Researcher: The target is a WG repeat-containing protein from the Terrabacteria group, possibly a single domain of it, and the binder is an antibody Fv.

Target: MVTMLFTFNEKGLIDTVYTDSRGRIVDDKIVPTPWQGRFWNYAEHSGMLVPLDGEVAWLLPDSIKPYWRGHITKIDYEFAQ

Starting design: VH: QVQLVQSGAEVKKPGSSVKVSCKASGGTVRYIIISWVRQAPGQGLEWMGWIMAFARLTNYAQKFQGRVIITADESSNTAYMELNSLKSEDTAVYYCAKIRGDYSSGSSYYTSSNFNIWGQGTMVTVSS VL: DIVLTQTPLSLPVSLGDQASISCRSSQSLLDSNGNSYLHWYLQKPGQSPKLLIYKVSNRASGVPDRFSGSGSGTDFTLKISRVEAEDLGVYFCSQLQLFPPGTFGAGTKLELK

Folding the sequences together gives this model.
């Protein structure tokens, strides 16, 4: 069982996601490691609110180590008739 | 190695505010957790709050809730602690400290932490 | 809030003495693995506090082995086997939880007779 903690911005949208045990590959082994994600810059697209920006990081003892940051410049949707 | 250098001593009147700075080097304020701790003359240590700038998360001791504001400025790599509505009882040395986390099995990162690096302290004197 | 009670508040010593400082927690500091999350700091005269021992018995980097910690749950002890001049100052026990707040003991001043 993995414990997850969510925080929400003033509009009730996900601001951060934390878990105390996410699989991190270290020297070909999976090591459970605390993890934090942050999402912001929500935009409405085809009737849905989506975060255009995000950053994810490992919470290491001495520092937070980011390993992905992204910005979405284009979103396309396909709808079945 | 991370180092924390604080702003200089201040003398304030009751009812005013103080904003103490804590400049980080050897690390990035966005990616470390900075806590503030104070010590009144001849007294012990009192935790005030912390900031995790990466996640825009702050946590304040209940005693200071509503009077303390902890912020971080990534462009200057500096954390700040602002204490409002100052009283003579707020006369103290104010320290910033970097939190070191621990993620031993069965403990969350946030429950088994210590202060491994401290700033030099900033004396704030509140007098009439 | 978790209250940490230190005894004694003042500990006069001669150099070379053994010293023992107690810290008692109002609530158990025991985690689900049997570890206790109690830490010790030393504040030398005119200096910032420095981490001395973390999680009861683990010495921080550069801390000599004459310092030892013991205890579990609610009762903890810091011992100095042979006090040296650089050991003088105020010792604080501490626990830190980011959710909820951390606390410190009142301190024990180690000073020369």
């Amino acid at each position: 069982m993995v414990t997850m903690l969510f925080t929400f911005n003033e509009k009730g949208l996900i601001d951060t996601v934390y878990t105390d045990s996410r699989g991190r590959i270290v020297d070909d082994k999976i090591v459970p490691t605390p993890w934090q994600g942050r999402f912001w810059n929500y935009a409405e697209h085809s009737g849905m609110l989506v975060p255009l920006d995000g950053e994810v990081a490992w919470l290491l003892p001495d520092s937070i180590k980011p390993y992905w940051r992204g910005h979405i410049t284009k979103i396309d949707y396909e709808f079945a008739q | 190695q991370v180092q924390l250098v604080q702003s200089g001593a201040e003398v304030k009147k009751p009812g005013s505010s103080v904003k103490v700075s804590c400049k980080a080097s050897g690390g990035t304020v966005r990616y470390i957790i900075i806590s503030w701790v104070r010590q009144a003359p001849g007294q012990g240590l009192e935790w005030m709050g912390w900031i995790m700038a990466f996640a825009r998360l702050t946590n304040y001791a209940q005693k200071f809730q509503g009077r303390v504001i902890i912020t971080a400025d990534e462009s200057s790599n500096t954390a700040y602690m602002e204490l409002n509505s100052l009283k003579s009882e707020d006369t103290a040395v104010y320290y910033c400290a970097k939190i070191r986390g621990d993620y031993s099995s069965g403990s969350s990162y946030y429950t088994s932490s210590n202060f491994n690096i401290w700033g030099q302290g900033t004396m704030v004197t509140v007098s009439s | 809030d978790i209250v940490l009670t230190q005894t004694p508040l003042s500990l006069p010593v001669s150099l070379g003495d053994q010293a023992s400082i107690s810290c008692r927690s109002s609530q158990s500091l025991l985690d689900s693995n049997g570890n206790s999350y109690l830490h010790w700091y030393l504040q030398k005269p005119g200096q910032s506090p420095k981490l001395l021992i973390y999680k009861v018995s683990n010495r921080a980097s550069g801390v000599p082995d004459r310092f030892s910690g013991s205890g579990s749950g609610t009762d903890f002890t810091l011992k100095i086997s042979r006090v040296e001049a650089e050991d003088l100052g105020v010792y604080f026990c501490s626990q830190l939880q980011l959710f909820p707040p951390g606390t410190f003991g009142a301190g024990t001043k180690l000073e020369l007779k």

How does the antibody sit?

Modeller: All structures here are computed, as is every verdict on whether binding rises, falls or holds; nothing is measured. Numbering runs sequentially along each chain.

The heavy-chain loops dominate. In CDR-H1, Arg30 and Tyr31 engage target Glu55. In CDR-H2, Phe54 lies across target Gln36, Glu55, Val56, Ala57 and Ile64. CDR-H3 follows the target's Leu59 to Asp62 stretch, with Lys98 and Arg100 forming salt bridges to Asp62.

Researcher: What does heavy-chain A55S/T111I do?

Modeller: It is predicted to boost binding and becomes the working design. In CDR-H2, Ala55 only rests against target Gln36, whereas serine adds a hydrogen bond to it and a backbone hydrogen bond to target Thr16. A small hydroxyl plausibly suits these polar neighbours. Position 111 in CDR-H3 has no steady contact either way. The pose also shifts, costing heavy-chain Arg30 its salt bridge, so credit is hard to assign.

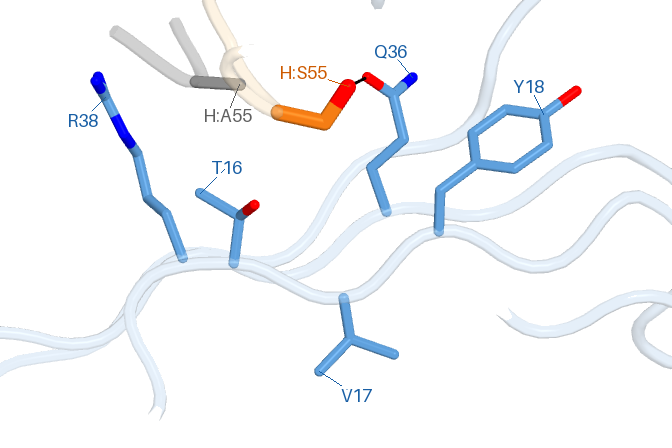
Heavy-chain A55S near target Thr16, Gln36 and Arg38, with the old side chain gray, the new one orange and target residues blue. In every panel, a dashed line is a polar contact in that particular model; the text goes by what most predictions agree on, which may be fewer bonds.

Researcher: And heavy-chain A53E/K98N?

Modeller: The predicted effect is strongly negative, so the working design stays. Ala53 grazes target Arg38, and Lys98 hydrogen-bonds to the backbone of target Asp62. Asparagine may be too short for that, or glutamate too bulky for its spot, but the mutant has no reliable pose to check.

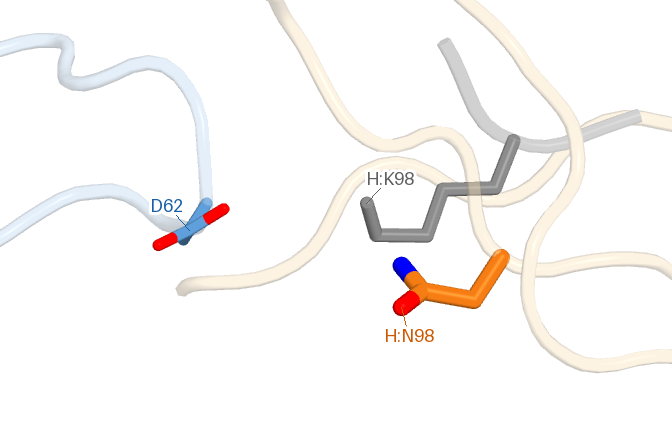
Heavy-chain K98N beside target Asp62.

Researcher: How about heavy-chain L57I/S105D?

Modeller: This mutant is expected to hurt and is dropped. Leu57 in CDR-H2 sits against target Leu5 and Tyr18, while Ser105 in CDR-H3 brushes target Val31. Altered branching or a charge beside valine could be unwelcome, though the pose is too uncertain to tell.

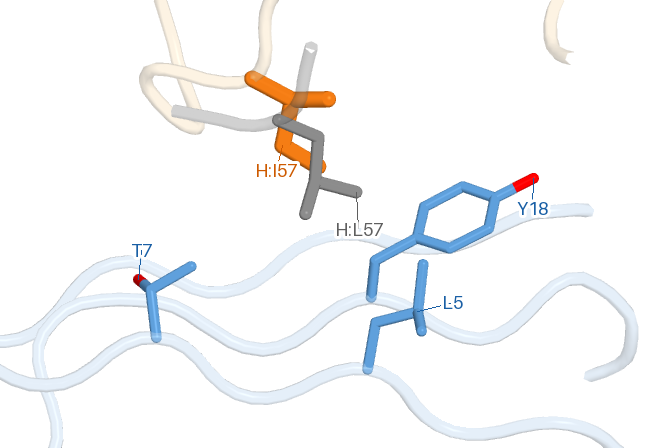
Heavy-chain L57I with target Leu5, Thr7 and Tyr18.

Researcher: What happens with heavy-chain Y31R/G101L?

Modeller: The pair is expected to help, and both replacements join the working design. Leu101 in CDR-H3 keeps glycine's backbone hydrogen bond to target Pro61 and adds nonpolar packing on Leu59 and Pro61, a likely source of gain. Arg31 gives up tyrosine's contacts with target Glu55 and Pro66 but keeps the backbone bond to Ile64. Heavy-chain Arg30 also regains its salt bridge. Neither replacement is tested alone.

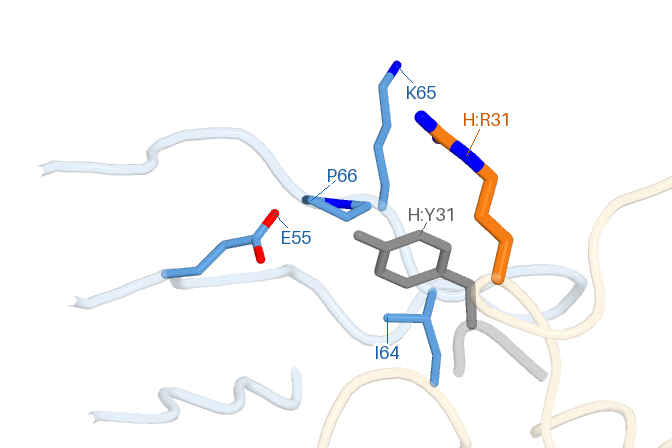
Heavy-chain Y31R near target Glu55, Ile64 and Pro66.

Researcher: What of heavy-chain I99V with light-chain F99W?

Modeller: Predicted binding is essentially unchanged, and neither is kept. Heavy-chain residue 99 only skims target Pro61 in either form. In CDR-L3, tryptophan covers target Leu5 and Tyr18 as phenylalanine does, finding no new partner.

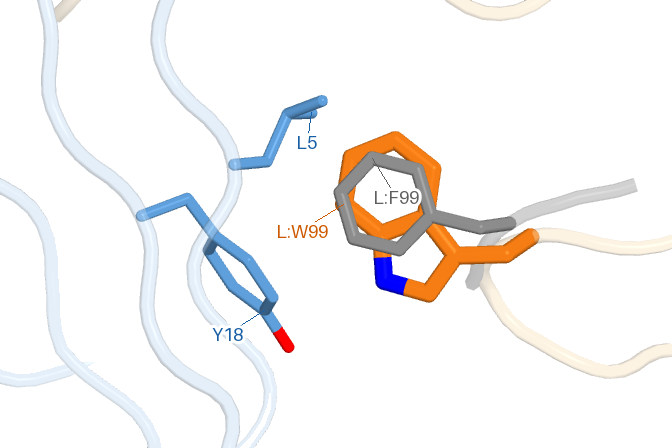
Light-chain F99W against target Leu5 and Tyr18.

Researcher: And heavy-chain I32M with light-chain F99W/P100R?

Modeller: Here the predicted effect is positive, and all three enter the working design. Light-chain Trp99 now hydrogen-bonds to target Tyr18 as well as packing. Light-chain position 100 has no steady contact before or after, and heavy-chain Met32, like isoleucine, just grazes target Ile64. Since tryptophan brings no predicted gain in the previous mutant, its companions may matter, perhaps by adjusting loop shape. Heavy-chain Lys98 loses its salt bridge to target Asp62.

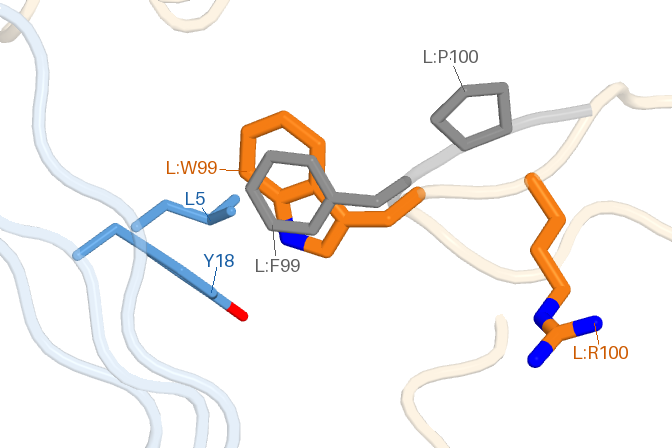
Light-chain F99W/P100R with target Leu5 and Tyr18.

Researcher: What about heavy-chain I99V with light-chain L96Q?

Modeller: The predicted effect is neutral, so the working design stands. Valine still only skims target Pro61, and position 96 in CDR-L3 has no lasting contact as leucine or glutamine. Both seem peripheral.

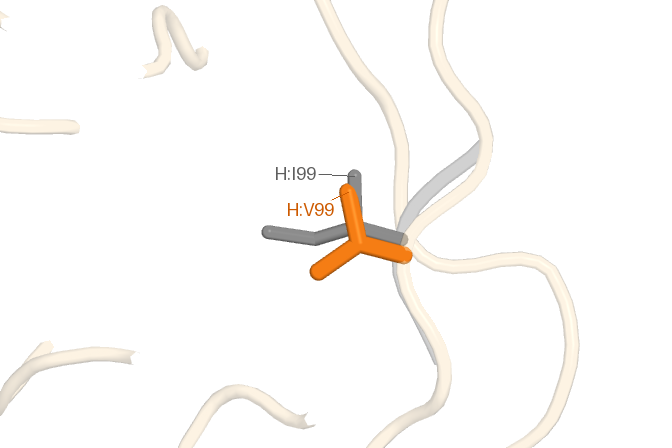
Heavy-chain I99V, with no target residue close enough to draw.

Researcher: How does heavy-chain T28S/I99V/Y109G fare?

Modeller: It is expected to make little difference and is not adopted. Position 28 in CDR-H1 has no steady contact, and Val99 behaves as before. Tyr109 in CDR-H3 by now only brushes target Met1 and Asp20, so its ring may be dispensable. Gly109 makes a backbone hydrogen bond to Asp20, with no net predicted benefit.

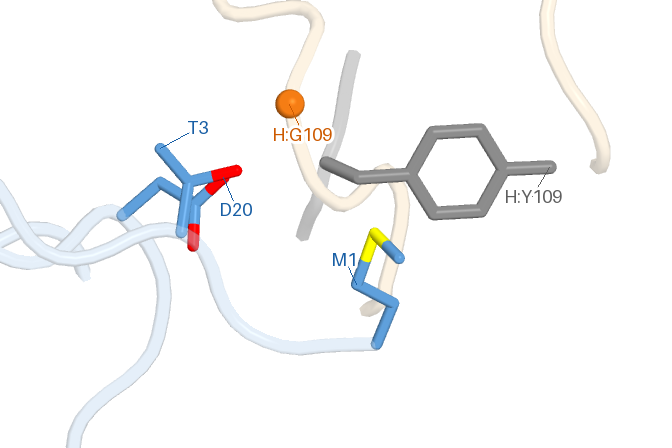
Heavy-chain Y109G near target Met1, Thr3 and Asp20.

Researcher: And heavy-chain R30K/L101F/N116H?

Modeller: That is predicted to diminish binding and is set aside. Lys30 retains the salt bridge to target Glu55 but lies near the like charge of Arg69 as well as Arg38. Phe101 keeps leucine's contacts, and position 116 in CDR-H3 still only grazes target Asp62. Repulsion or a poorly fitting ring could be responsible.

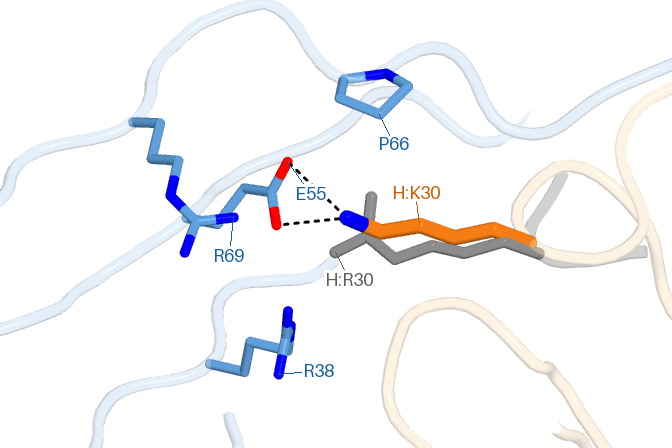
Heavy-chain R30K among target Arg38, Glu55 and Arg69.

Researcher: What does heavy-chain I111S with light-chain W99Y do?

Modeller: It is expected to hurt, leaving the working design as it is. Heavy-chain Ile111 has settled against target Asp20 and Pro34, and serine trades that packing for a hydrogen bond to target Tyr18. Light-chain Tyr99 still covers Leu5 and Tyr18 but lacks tryptophan's hydrogen bond. The new polar contact apparently fails to repay these losses.

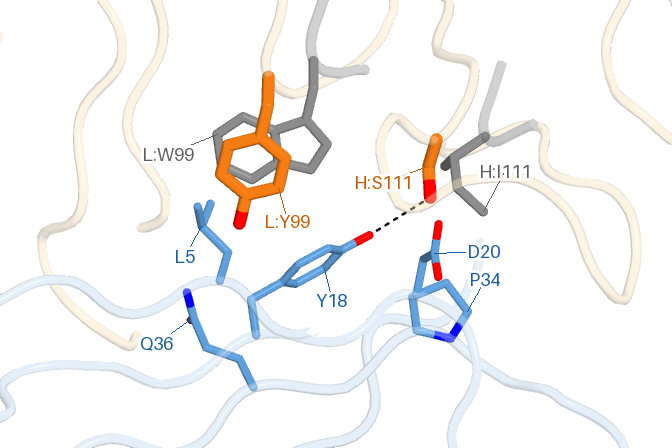
Light-chain W99Y and heavy-chain I111S with target Leu5, Tyr18, Asp20 and Pro34.

Researcher: How about heavy-chain R31M/Y103V?

Modeller: The predicted effect is negative, and the mutant is discarded. Met31 preserves the backbone bond to target Ile64 and adds packing on Pro66. In CDR-H3, Val103 still meets target Pro34 and Pro61 and adds Leu60, but cannot make tyrosine's hydrogen bond to the Leu59 backbone. Heavy-chain Leu101 also loses its packing on Pro61, suggesting a looser fit for this loop.

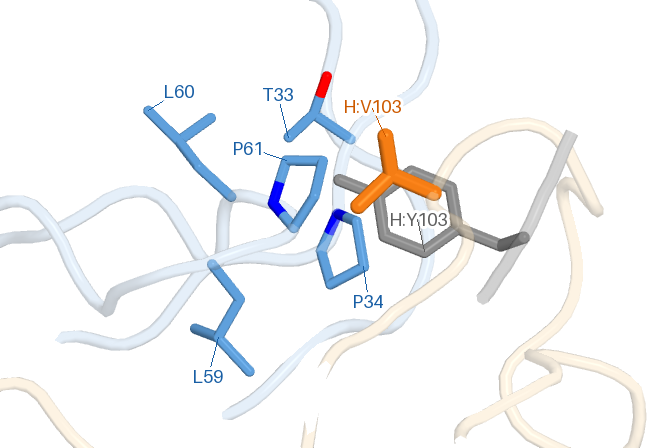
Heavy-chain Y103V near target Pro34, Leu59 and Pro61.

Researcher: And heavy-chain M32L with light-chain W99M?

Modeller: Binding is predicted to hold steady, and the working design is retained. Heavy-chain Leu32 touches the target only lightly. Light-chain Met99 packs on target Tyr18 but loses Leu5 and the hydrogen bond, while heavy-chain Lys98 recovers its salt bridge. These may offset each other, but tryptophan does not look essential.

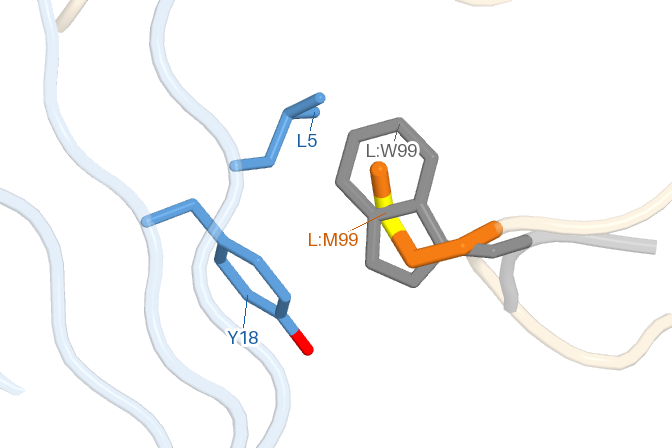
Light-chain W99M beside target Leu5 and Tyr18.

Researcher: What follows from heavy-chain L101F/Y109H?

Modeller: A negative effect is predicted, so neither is carried forward. Phe101 again keeps leucine's contacts, His109 packs on target Met1, and light-chain Trp99 loses its hydrogen bond. Both mutants containing Phe101 fall behind, hinting that a rigid ring suits target Leu59 and Pro61 less well than leucine.

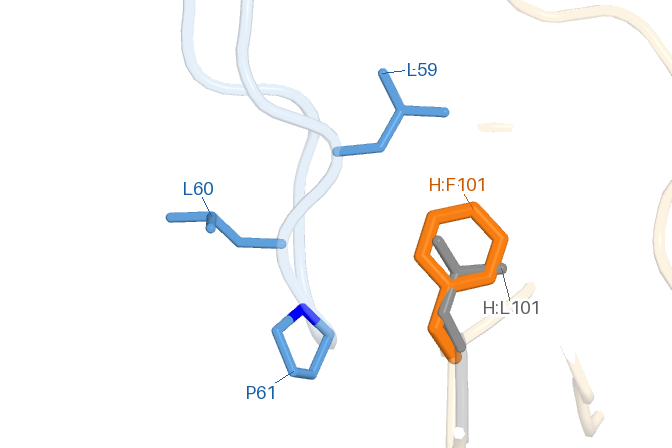
Heavy-chain L101F against target Leu59, Leu60 and Pro61.

Researcher: What about heavy-chain M32V/S55D?

Modeller: It is predicted to diminish binding sharply and is dropped. Asp55 keeps the hydrogen bond to target Gln36 and adds packing on Thr16 and Arg38, while Val32 only grazes target Asp62 and Ile64. These contacts do not explain the decline, though partly burying a carboxylate could be costly.

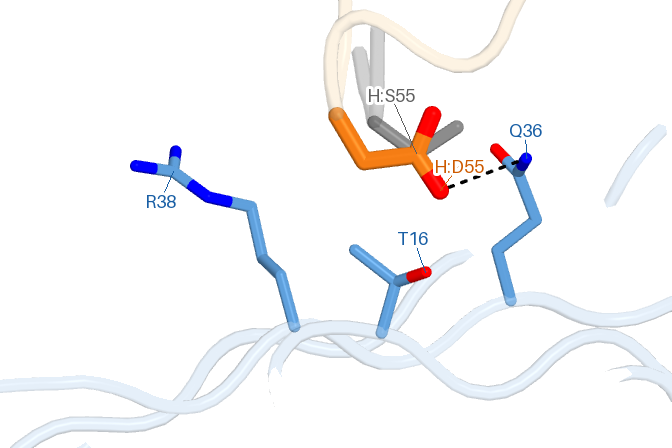
Heavy-chain S55D among target Thr16, Gln36 and Arg38.

Researcher: And heavy-chain L101R with light-chain W99F?

Modeller: This is expected to hurt badly and is not kept. Heavy-chain Arg101 retains leucine's contacts and adds hydrogen bonds to the target's Leu59 and Leu60 backbone, but heavy-chain Tyr103 loses its own bond to Leu59. Light-chain Phe99 keeps its packing without the bond to target Tyr18. A charge on a nonpolar patch, competing with Tyr103, is a plausible cause.

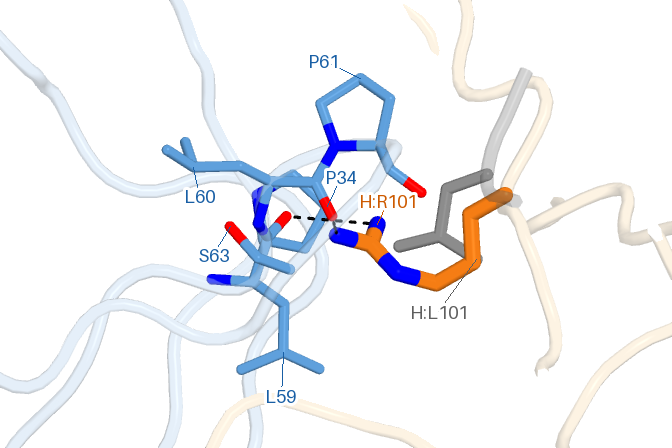
Heavy-chain L101R near target Pro34, Leu59, Leu60 and Pro61.

Researcher: Which design is best overall?

Modeller: The one carrying heavy-chain Y31R/I32M/A55S/G101L/T111I and light-chain F99W/P100R. It is predicted to bind far better than the start, with moderate confidence in the interface.

Final design: VH: QVQLVQSGAEVKKPGSSVKVSCKASGGTVRRMIISWVRQAPGQGLEWMGWIMAFSRLTNYAQKFQGRVIITADESSNTAYMELNSLKSEDTAVYYCAKIRLDYSSGSSYYISSNFNIWGQGTMVTVSS VL: DIVLTQTPLSLPVSLGDQASISCRSSQSLLDSNGNSYLHWYLQKPGQSPKLLIYKVSNRASGVPDRFSGSGSGTDFTLKISRVEAEDLGVYFCSQLQLWRPGTFGAGTKLELK

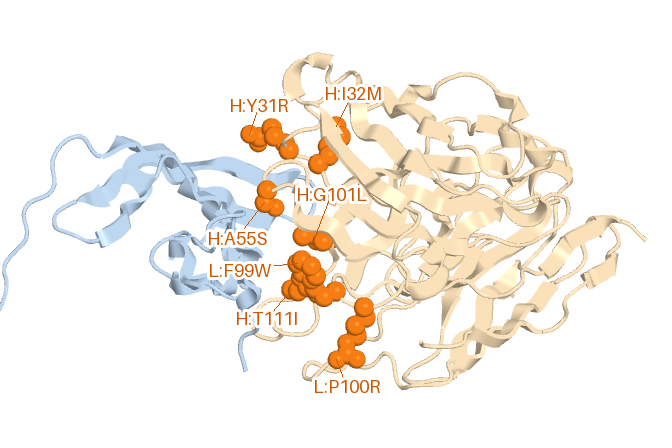
The final complex, with the target pale blue, the binder pale orange and side chains that differ from the start as orange spheres.

Researcher: What does this target want from a binder?

Modeller: With the caution that no replacement is tested alone, the predictions favor nonpolar cover of target Pro34, Leu59 and Pro61. That means heavy-chain leucine at 101, isoleucine at 111, and tyrosine at 103, whose hydroxyl can reach the target backbone.

Heavy-chain Phe54, never varied, spans the target's strands. Around it, the favored design has a small neutral Ser55 for target Gln36, Arg30 for Glu55, and Arg31 bonding through its backbone to Ile64. Heavy-chain Lys98 holds the backbone of target Asp62, although its salt bridge appears optional. Light-chain position 99 suits a large hydrophobic residue against target Tyr18.

The predictions discourage mutants with a ring or positive charge at heavy-chain 101, an acid at 53, 55 or 105, or a smaller side chain at 98, 103 or 111. Extra hydrogen bonds are no guarantee of better predicted binding, especially when they displace existing contacts.